# Designing a nanobody against the addiction module toxin RelE

The target is the addiction module toxin RelE from Bdellovibrionales, possibly one domain of it: MRRIFIYSPLILKRLAEFAEPEDKARQIENELLNNPESGDVVPATGGVRKFRLPDEGRGKGKRGGIRVFFLDLPHVEKIHLLYLLRKGESTDLAADEKKLLRDLVLILKRESKP

The binder starts as this nanobody, numbered sequentially along its chain: EVQLVESGGGLVQAGGSLRLSCAASGFTISSYNSYWYRQAPGKEREWVAAIFTWGELSYADSVKGRFTISRDNSKNTVYLQMNSLKPEDTAVYYCNVFNVDPRRGPTSYWGQGTQVTVSS

Here is the predicted structure of the unmutated complex.
Amino acid sequence: MRRIFIYSPLILKRLAEFAEPEDKARQIENELLNNPESGDVVPATGGVRKFRLPDEGRGKGKRGGIRVFFLDLPHVEKIHLLYLLRKGESTDLAADEKKLLRDLVLILKRESKP
Amino acid sequence: EVQLVESGGGLVQAGGSLRLSCAASGFTISSYNSYWYRQAPGKEREWVAAIFTWGELSYADSVKGRFTISRDNSKNTVYLQMNSLKPEDTAVYYCNVFNVDPRRGPTSYWGQGTQVTVSS
Repeated sequence: MRRIFIYSPLILKRLAEFAEPEDKARQIENELLNNPESGDVVPATGGVRKFRLPDEGRGKGKRGGIRVFFLDLPHVEKIHLLYLLRKGESTDLAADEKKLLRDLVLILKRESKP
Repeated sequence: EVQLVESGGGLVQAGGSLRLSCAASGFTISSYNSYWYRQAPGKEREWVAAIFTWGELSYADSVKGRFTISRDNSKNTVYLQMNSLKPEDTAVYYCNVFNVDPRRGPTSYWGQGTQVTVSS
């Protein structure tokens, strides 16, 4: 599968907080290239999905891992990486965060029309 | 060849100031998000400050109000001005740049680090 990954300013800021932001970004990209339909749909966002990235790759990863929020637009071969929540933060987005993502999704879908 | 070289570290008394420099060669530093990290002995490396390609600045809570990140594009250099230094700021400070190349994916470069020691 081929996709171009587009990183939002929000996820770039969150990635900066990791000790190895390039490694984390590469890990996210590899997971989505292997299974772009992994994870759950986030209701009321117009198509955002979330998946859990293993934090350390040993048997605790998925439960305490990072939540990555993304929009897959297969017709233009793009995956938009929108946001992430770190270990120990909320397990889901707040209502105002969902509204921001929904507004962003509307813009991204409009810009991806021929 | 791509290089980031940190300088400006040293020994300073608590309450003092230091200015770290991170000079880039082999690429244009303003095309990358630029970061400072630090690692104290026996601890994990932690993020300190960022300057993004769009100009936004961001800081870890532990350094807000004391540290300032900046970039001079004409010198291809990122700086960290550290004021009101505390012994807890003692660490090796690393410069890092990161961006996502559409063809290569995530791309990052690291400096070798510069030691900052703050005596009480």

All structures and binding outcomes here are computational predictions, and none has been measured.

## CDR3 and the target's strand and helices

What happens when the binder's Val100, in CDR3, is mutated to Tyr? Predicted binding is far weaker than for the starting design, our baseline. Valine rests against the target's strand residue Tyr7, whereas the mutant cannot be placed reliably on the target. The site may lack room for a ring.

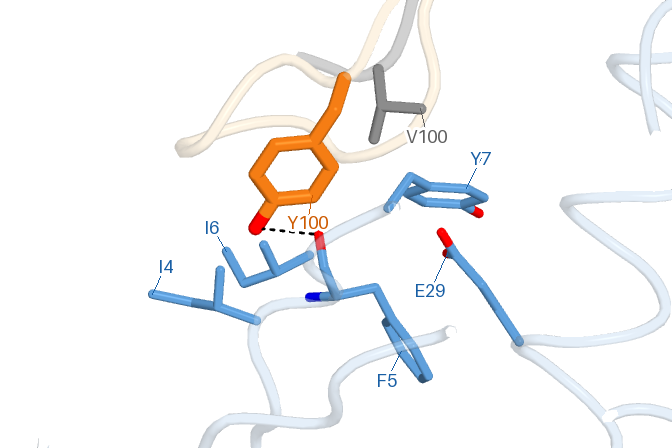
Val100 to Tyr near the target's Ile6, Tyr7 and Glu29, with the old side chain gray, the new one orange and target residues blue. In every panel, a dashed line is a polar contact in that particular model; some don't hold up in repeat predictions, and the text doesn't count them.

How does the binder fare with Pro106 to Asn and Thr107 to Tyr, further along CDR3? The pair scores below the baseline. Pro106 lies along the target's helical Glu22, Ala25, Arg26 and Glu29, while Thr107 only grazes Glu22. With no dependable model of the mutant complex, we cannot tell which mutation matters.

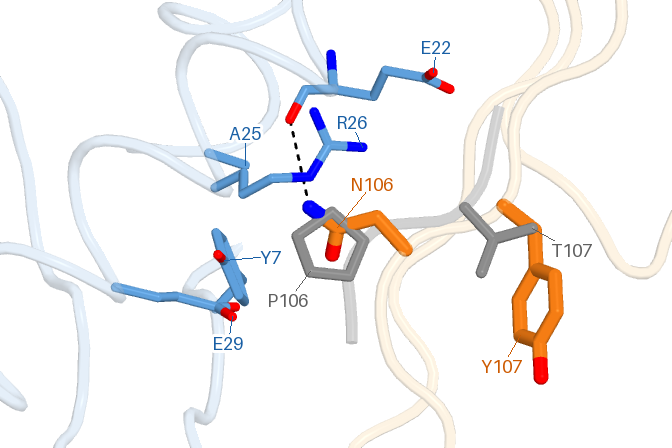
Pro106 to Asn and Thr107 to Tyr, with the target's Glu22, Ala25, Arg26 and Glu29.

And the binder's Phe98 to Asp, in the same loop? This brings a large predicted loss. The phenylalanine covers the target's Pro21, Glu22 and Ala25, and with aspartate the binding mode becomes uncertain. Aspartate probably suits this patch poorly, since it removes nonpolar surface and puts a negative charge near Glu22.

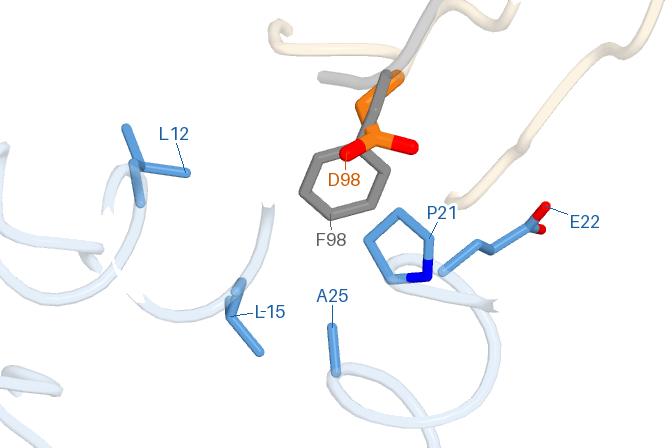
Phe98 to Asp, overlaid on the earlier design's pose, near the target's Pro21, Glu22 and Ala25.

## CDR1 and CDR2 along the helix at Lys13 and Ala16

What does Tyr35 to Glu do in the binder's CDR1? The design is far inferior by the score. The tyrosine sits against the target's Ala16, and the glutamate version has no convincing placement. Alanine's methyl group offers a carboxylate nothing to pair with, so burying a charge there is likely costly.

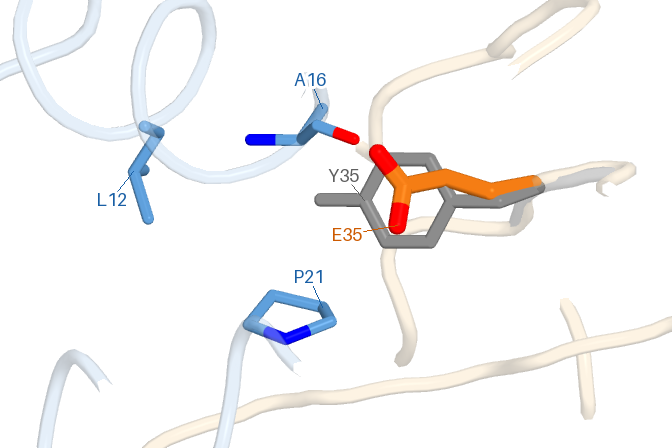
Tyr35 to Glu, overlaid on the earlier design's pose, near the target's Leu12, Ala16 and Pro21.

Suppose instead that the binder's Glu56, in CDR2, becomes Tyr: what follows? It scores far below the baseline. Glu56 lies against the target's Lys13 and forms a salt bridge with it, a pairing of opposite charges that neutral tyrosine cannot make. That may be why the mutant's position on the target is unresolved.

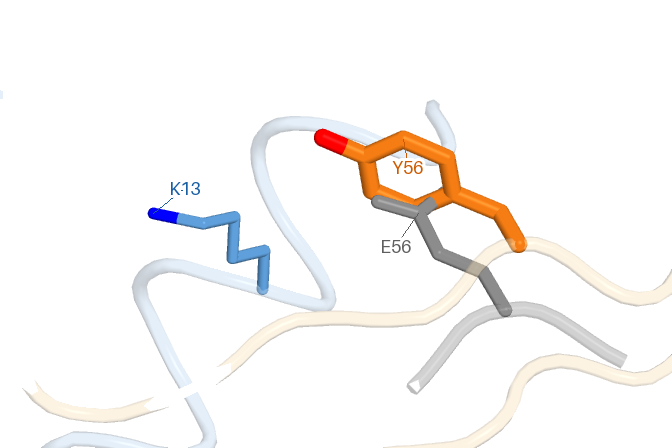
Glu56 to Tyr beside the target's Lys13.

What about combining the binder's Tyr35 to Phe with Phe52 to Gln, in CDR2? Predicted binding is much weaker. The original rings contact the target's Ala16 and Lys13, respectively, and the mutant gives no trustworthy complex. One mutation removes a hydroxyl and the other trades a ring for a polar amide; either could be responsible.

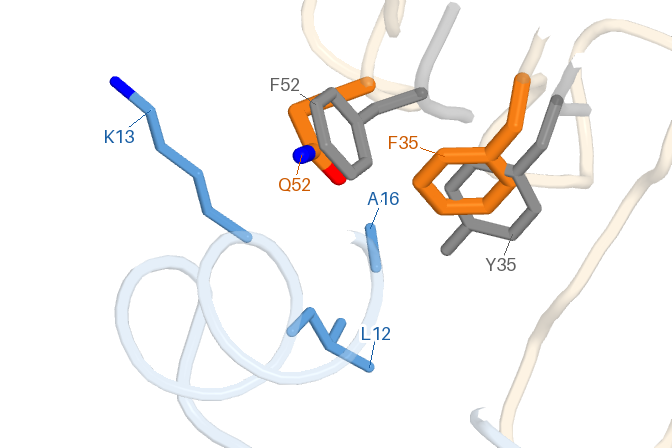
Phe52 to Gln and Tyr35 to Phe, with the target's Leu12, Lys13 and Ala16.

## CDR2 and CDR3 across Leu12 and Pro21

Where do the binder's Glu56 to Pro and Phe98 to Tyr lead together? They lead to a large predicted loss. Proline cannot keep the salt bridge to the target's Lys13, and tyrosine adds a hydroxyl to the ring that covers Pro21, Glu22 and Ala25. The mutant's fit is too uncertain to show which does more harm.

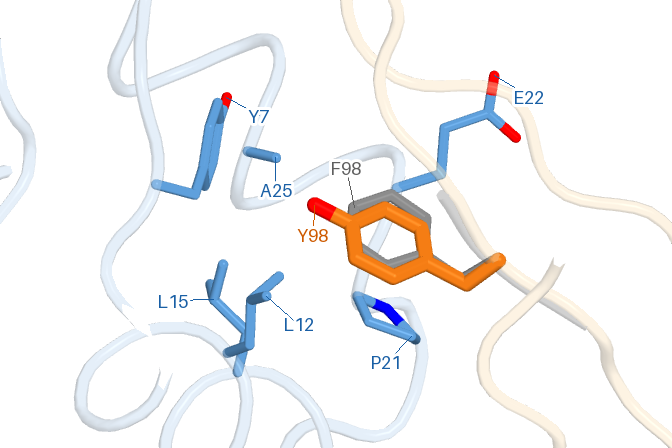
Phe98 to Tyr, overlaid on the earlier design's pose, near the target's Pro21, Glu22 and Ala25.

How does Val100 to Trp compare in the binder's CDR3? It is far inferior by the score. As with tyrosine, valine's contact with the target's Tyr7 gives way to an unreliable model. Both aromatic replacements losing so much suggests that this position needs a compact side chain.

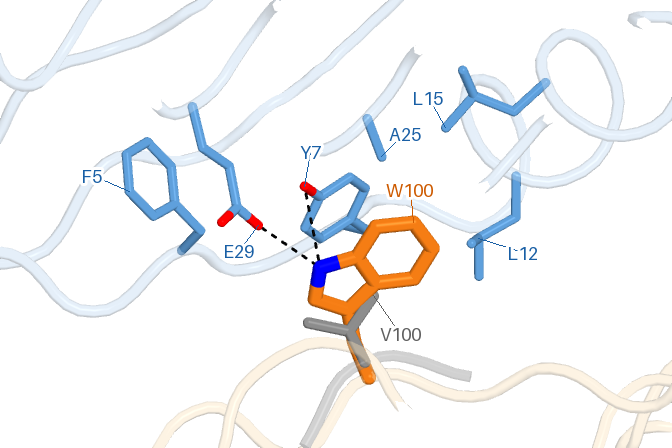
Val100 to Trp among the target's Phe5, Tyr7, Leu12 and Ala25.

What if the binder takes Asn96 to Phe and Phe98 to Leu, both in CDR3? The pair scores above the baseline and replaces it. Asn96 only brushes the target's Pro21, but Phe96 packs against it, a natural match for proline's nonpolar ring. Leu98 keeps the contact with Glu22 while giving up Pro21 and Ala25.

Elsewhere, the binder's Phe52 and Val100 now reach the target's Leu12, and its Pro102 meets the target's Ile4. Moving the ring may let the loops settle more snugly, though neither mutation can be credited alone.

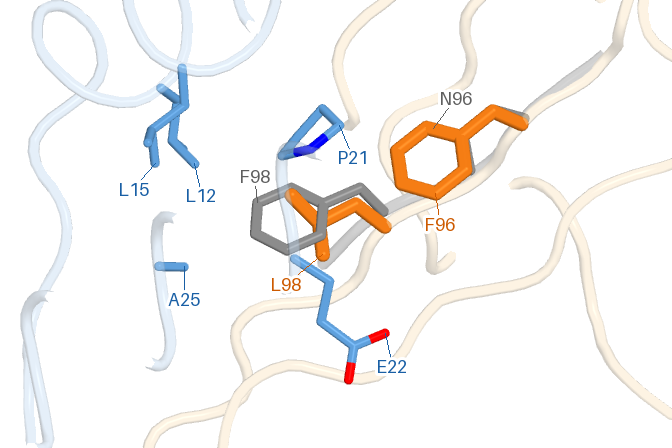
Phe98 to Leu and Asn96 to Phe, with the target's Leu12, Pro21, Glu22 and Ala25.

On this baseline, what comes of the binder's Glu56 to Phe with Phe96 to Asp? Predicted binding is far weaker. The mutations remove the charge that pairs with the target's Lys13 and swap the ring on Pro21 for a carboxylate. No credible complex emerges, and either change could account for that.

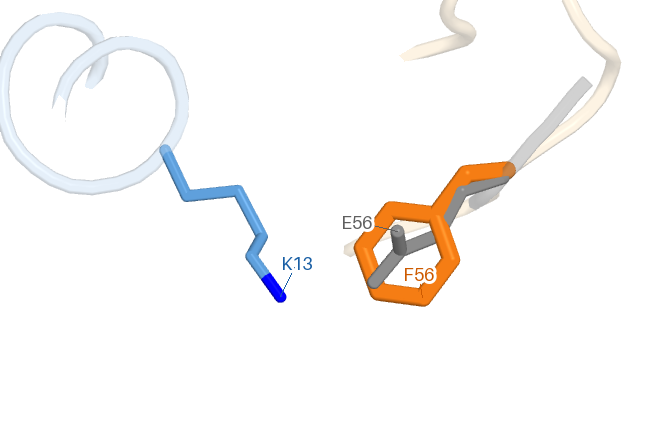
Glu56 to Phe, overlaid on the earlier design's pose, beside the target's Lys13.

How about the binder's Phe52 to Val with Pro102 to Leu, in CDR2 and CDR3? The design scores well below the baseline. Phe52 spans the target's Leu12 and Lys13, and Pro102 rests on the strand at Ile4 and Ile6; the mutant's contacts cannot be established. Both replacements are nonpolar, so reach or loop shape may matter beyond hydrophobicity.

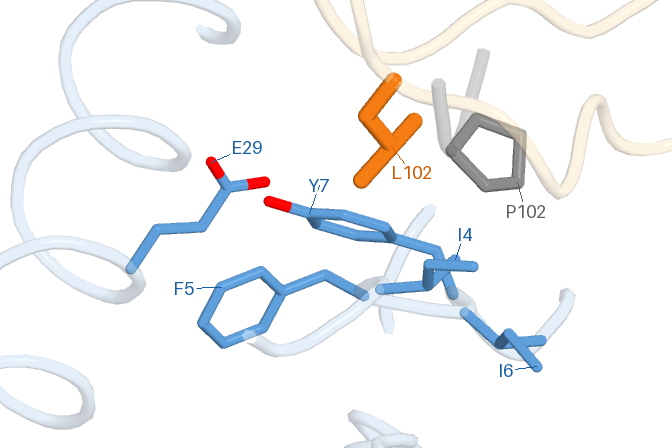
Pro102 to Leu near the target's Ile4, Ile6 and Tyr7.

## CDR3 beside the helix at Glu22 to Glu29

What is the effect of the binder's Pro106 to Arg together with Thr107 to Pro? It is a large predicted loss. In the baseline, Pro106 touches the target's Ala25, Arg26 and Glu29, with a backbone hydrogen bond to Arg26. Arg106 instead lies against Tyr7 and forms a salt bridge with Glu29, while Pro107 loses threonine's faint touch on Glu22.

The target's Glu22 also changes partners, leaving the binder's Leu98 and Ser108 for packing with Phe96 and a hydrogen bond with Trp110. These contacts alone do not explain so large a drop.

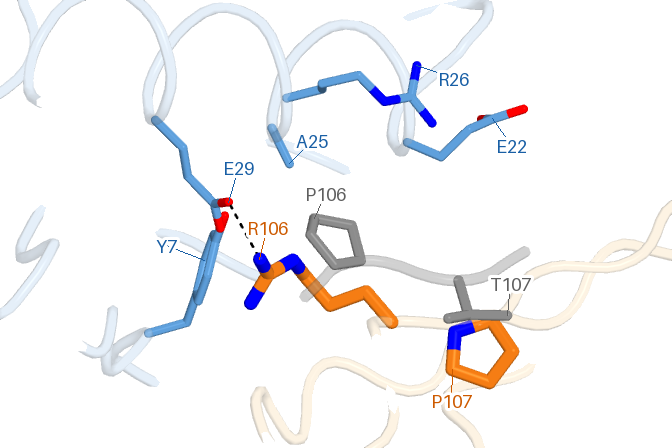
Pro106 to Arg and Thr107 to Pro, with the target's Tyr7, Glu22, Arg26 and Glu29.

And the binder's Pro106 to Arg by itself? Predicted binding is stronger, and this becomes the baseline. Arginine gives up the backbone hydrogen bond but keeps packing on the target's Ala25 and Arg26, and it forms the salt bridge with Glu29. That pairing apparently outweighs having its positive charge close to Arg26. Glu22 switches partners just as before.

Comparing the two rounds points to Pro107 as the source of the earlier loss. Its rigid backbone may steer Arg106 away from Ala25 and Arg26.

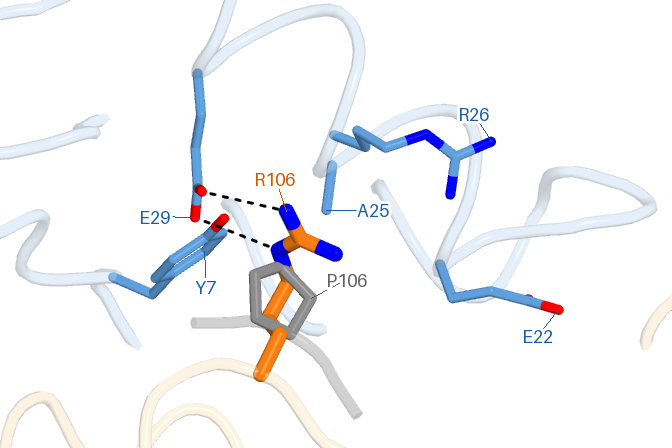
Pro106 to Arg near the target's Ala25, Arg26 and Glu29.

## The binder's positions 52, 54 and 96 and their surroundings

With Arg106 in place, what do the binder's Trp54 to Val, in CDR2, and Phe96 to Tyr produce? The result is far inferior by the score. Trp54 covers the target's Pro9 and Leu12, and Phe96 covers Pro21 and Glu22, but the mutant has no well-defined placement. Valine may be too small to replace tryptophan, although the added hydroxyl at 96 could also contribute.

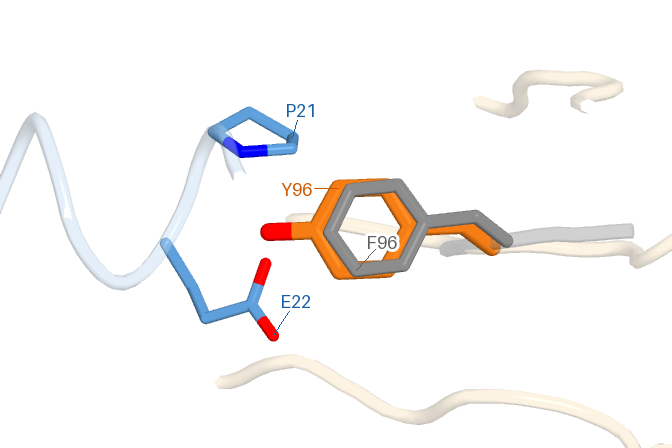
Phe96 to Tyr beside the target's Pro21 and Glu22.

What if the binder's Trp54 goes to Tyr instead, again with Phe96 to Tyr? This also scores far below the baseline. Tyr96 keeps the target's Pro21 and Glu22, and Arg106 adds packing on Glu29. However, Tyr54 reaches only Pro9, and the binder's Val100 also loses Leu12. Thinner coverage of that leucine is a plausible cause, but the two mutations remain entangled.

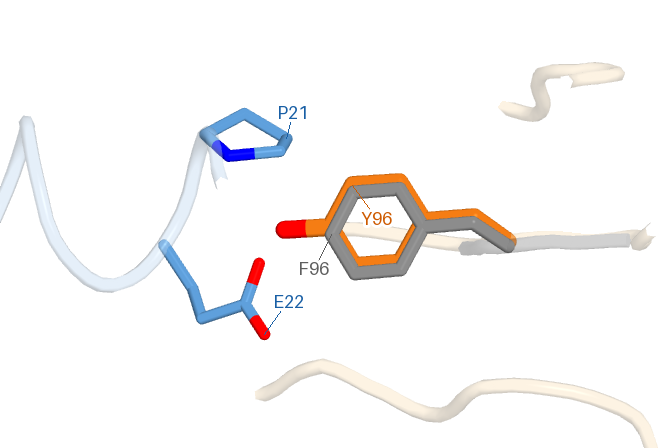
Phe96 to Tyr, shown with the target's Pro21 and Glu22.

How does the binder respond to Phe52 to Tyr plus Asn99 to Ser, in CDR3? There is a predicted gain, and both mutations join the baseline. Tyr52 stays on the target's Lys13, where a ring can lie along the lysine's carbon chain, but no longer touches Leu12. Neither Asn99 nor Ser99 makes a lasting contact with the target. The contacts do not explain the gain, and its source could be either position.

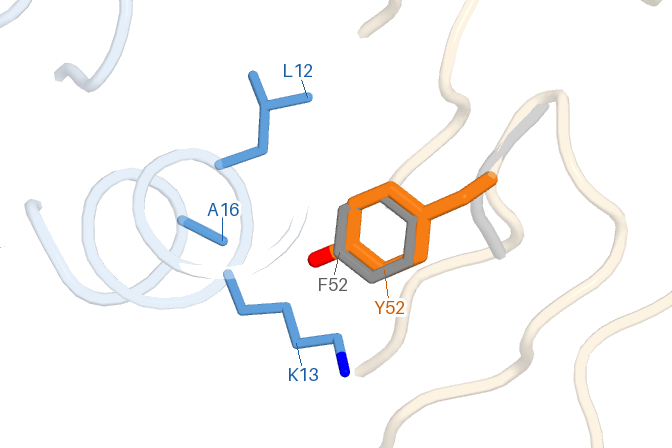
Phe52 to Tyr near the target's Leu12, Lys13 and Ala16.

From here, what happens with the binder's Tyr52 to Gln and Phe96 to Tyr? Predicted binding is much weaker. The baseline's rings rest on the target's Lys13 and on Pro21 and Glu22, respectively, while the mutant cannot be positioned with confidence. Gln52 and Tyr96 each appear in earlier losses, but always with a partner, so the blame stays unassigned.

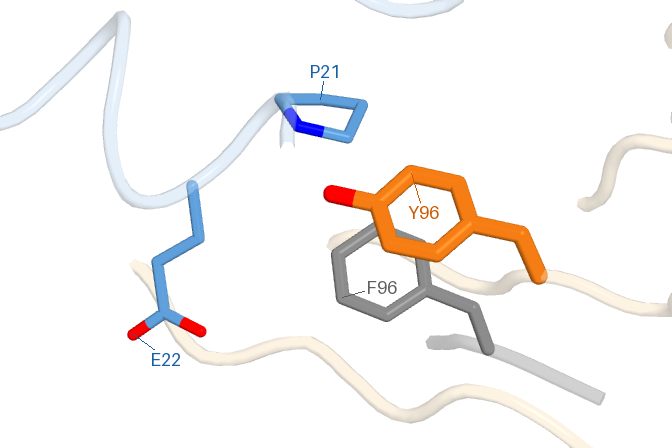
Phe96 to Tyr next to the target's Pro21 and Glu22.

What about leucine at both binder positions, Tyr52 to Leu and Phe96 to Leu? The pair brings a large predicted loss. Leucine is nonpolar but lacks the flat face that each ring presents, at the target's Lys13 and at Pro21 and Glu22. The uncertain model that results fits a preference for rings without showing which one matters more.

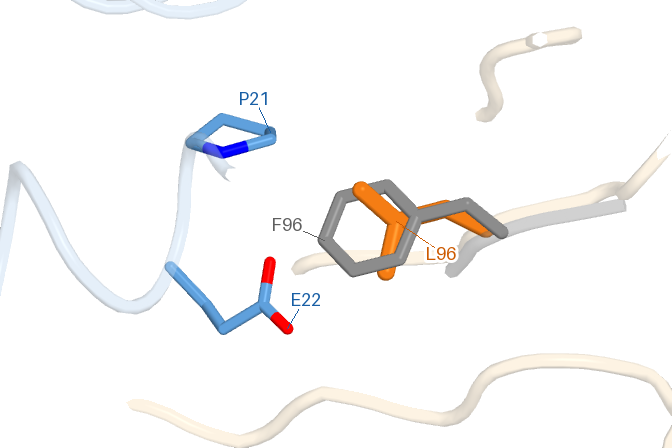
Phe96 to Leu beside the target's Pro21 and Glu22.

And if the binder's Phe96 to Leu comes with Asn33 to Val, in CDR1? The design is inferior by the score, so the baseline stands. Leu96 holds the target's Pro21 but loses Glu22, which the binder's Ser108 now touches. Val33 loses asparagine's slight contact with Leu12. Reduced coverage at 96 may explain the drop, though Val33 could share in it.

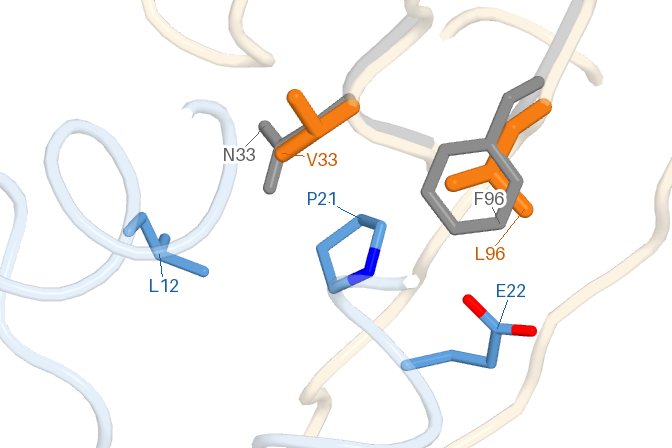
Phe96 to Leu and Asn33 to Val, with the target's Leu12, Pro21 and Glu22.

## The whole interface

The best design carries Phe52 to Tyr, Asn96 to Phe, Phe98 to Leu, Asn99 to Ser and Pro106 to Arg. It scores far above the start, and its interface is predicted with confidence.

Its sequence is: EVQLVESGGGLVQAGGSLRLSCAASGFTISSYNSYWYRQAPGKEREWVAAIYTWGELSYADSVKGRFTISRDNSKNTVYLQMNSLKPEDTAVYYCFVLSVDPRRGRTSYWGQGTQVTVSS

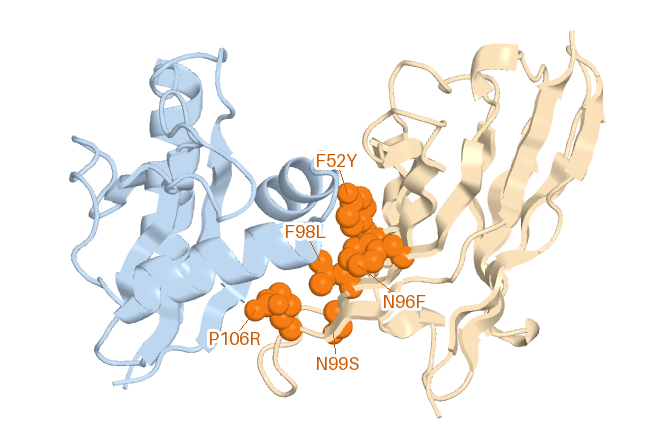
The final complex, with the target pale blue, the binder pale orange and the side chains that differ from the start as orange spheres.

The predictions favor a binder that combines nonpolar packing with matched charges. Phe96, accompanied by Leu98, covers the target's Pro21 and Glu22. The binder's broad Trp54 covers Pro9 and Leu12, its compact Val100 meets Tyr7 and Leu12, and its Pro102 rests on Ile4 and Ile6. Aromatic residues at binder positions 35 and 52 face the target's Ala16 and Lys13. For charges, the predictions favor acidic Glu56 opposite the target's Lys13 and basic Arg106 opposite its Glu29.

The binder's framework also contributes, though no round varies it. Tyr37 and Arg45 hydrogen-bond to the target's backbone at Ala16 and Ala19, respectively, and Arg45 pairs with Glu20. Trp47 and Glu44 pack on Ala16 and Ala19, while Trp110 hydrogen-bonds to Glu22.

The clearest things to avoid in the binder, by these predictions, are large rings at 100, acidic residues at 35 or 98, loss of the acid at 56, and proline at 107 next to Arg106. Nonaromatic residues at 52, smaller ones at 54 and replacements for Phe96 also look unfavorable, but that evidence comes only from paired mutations.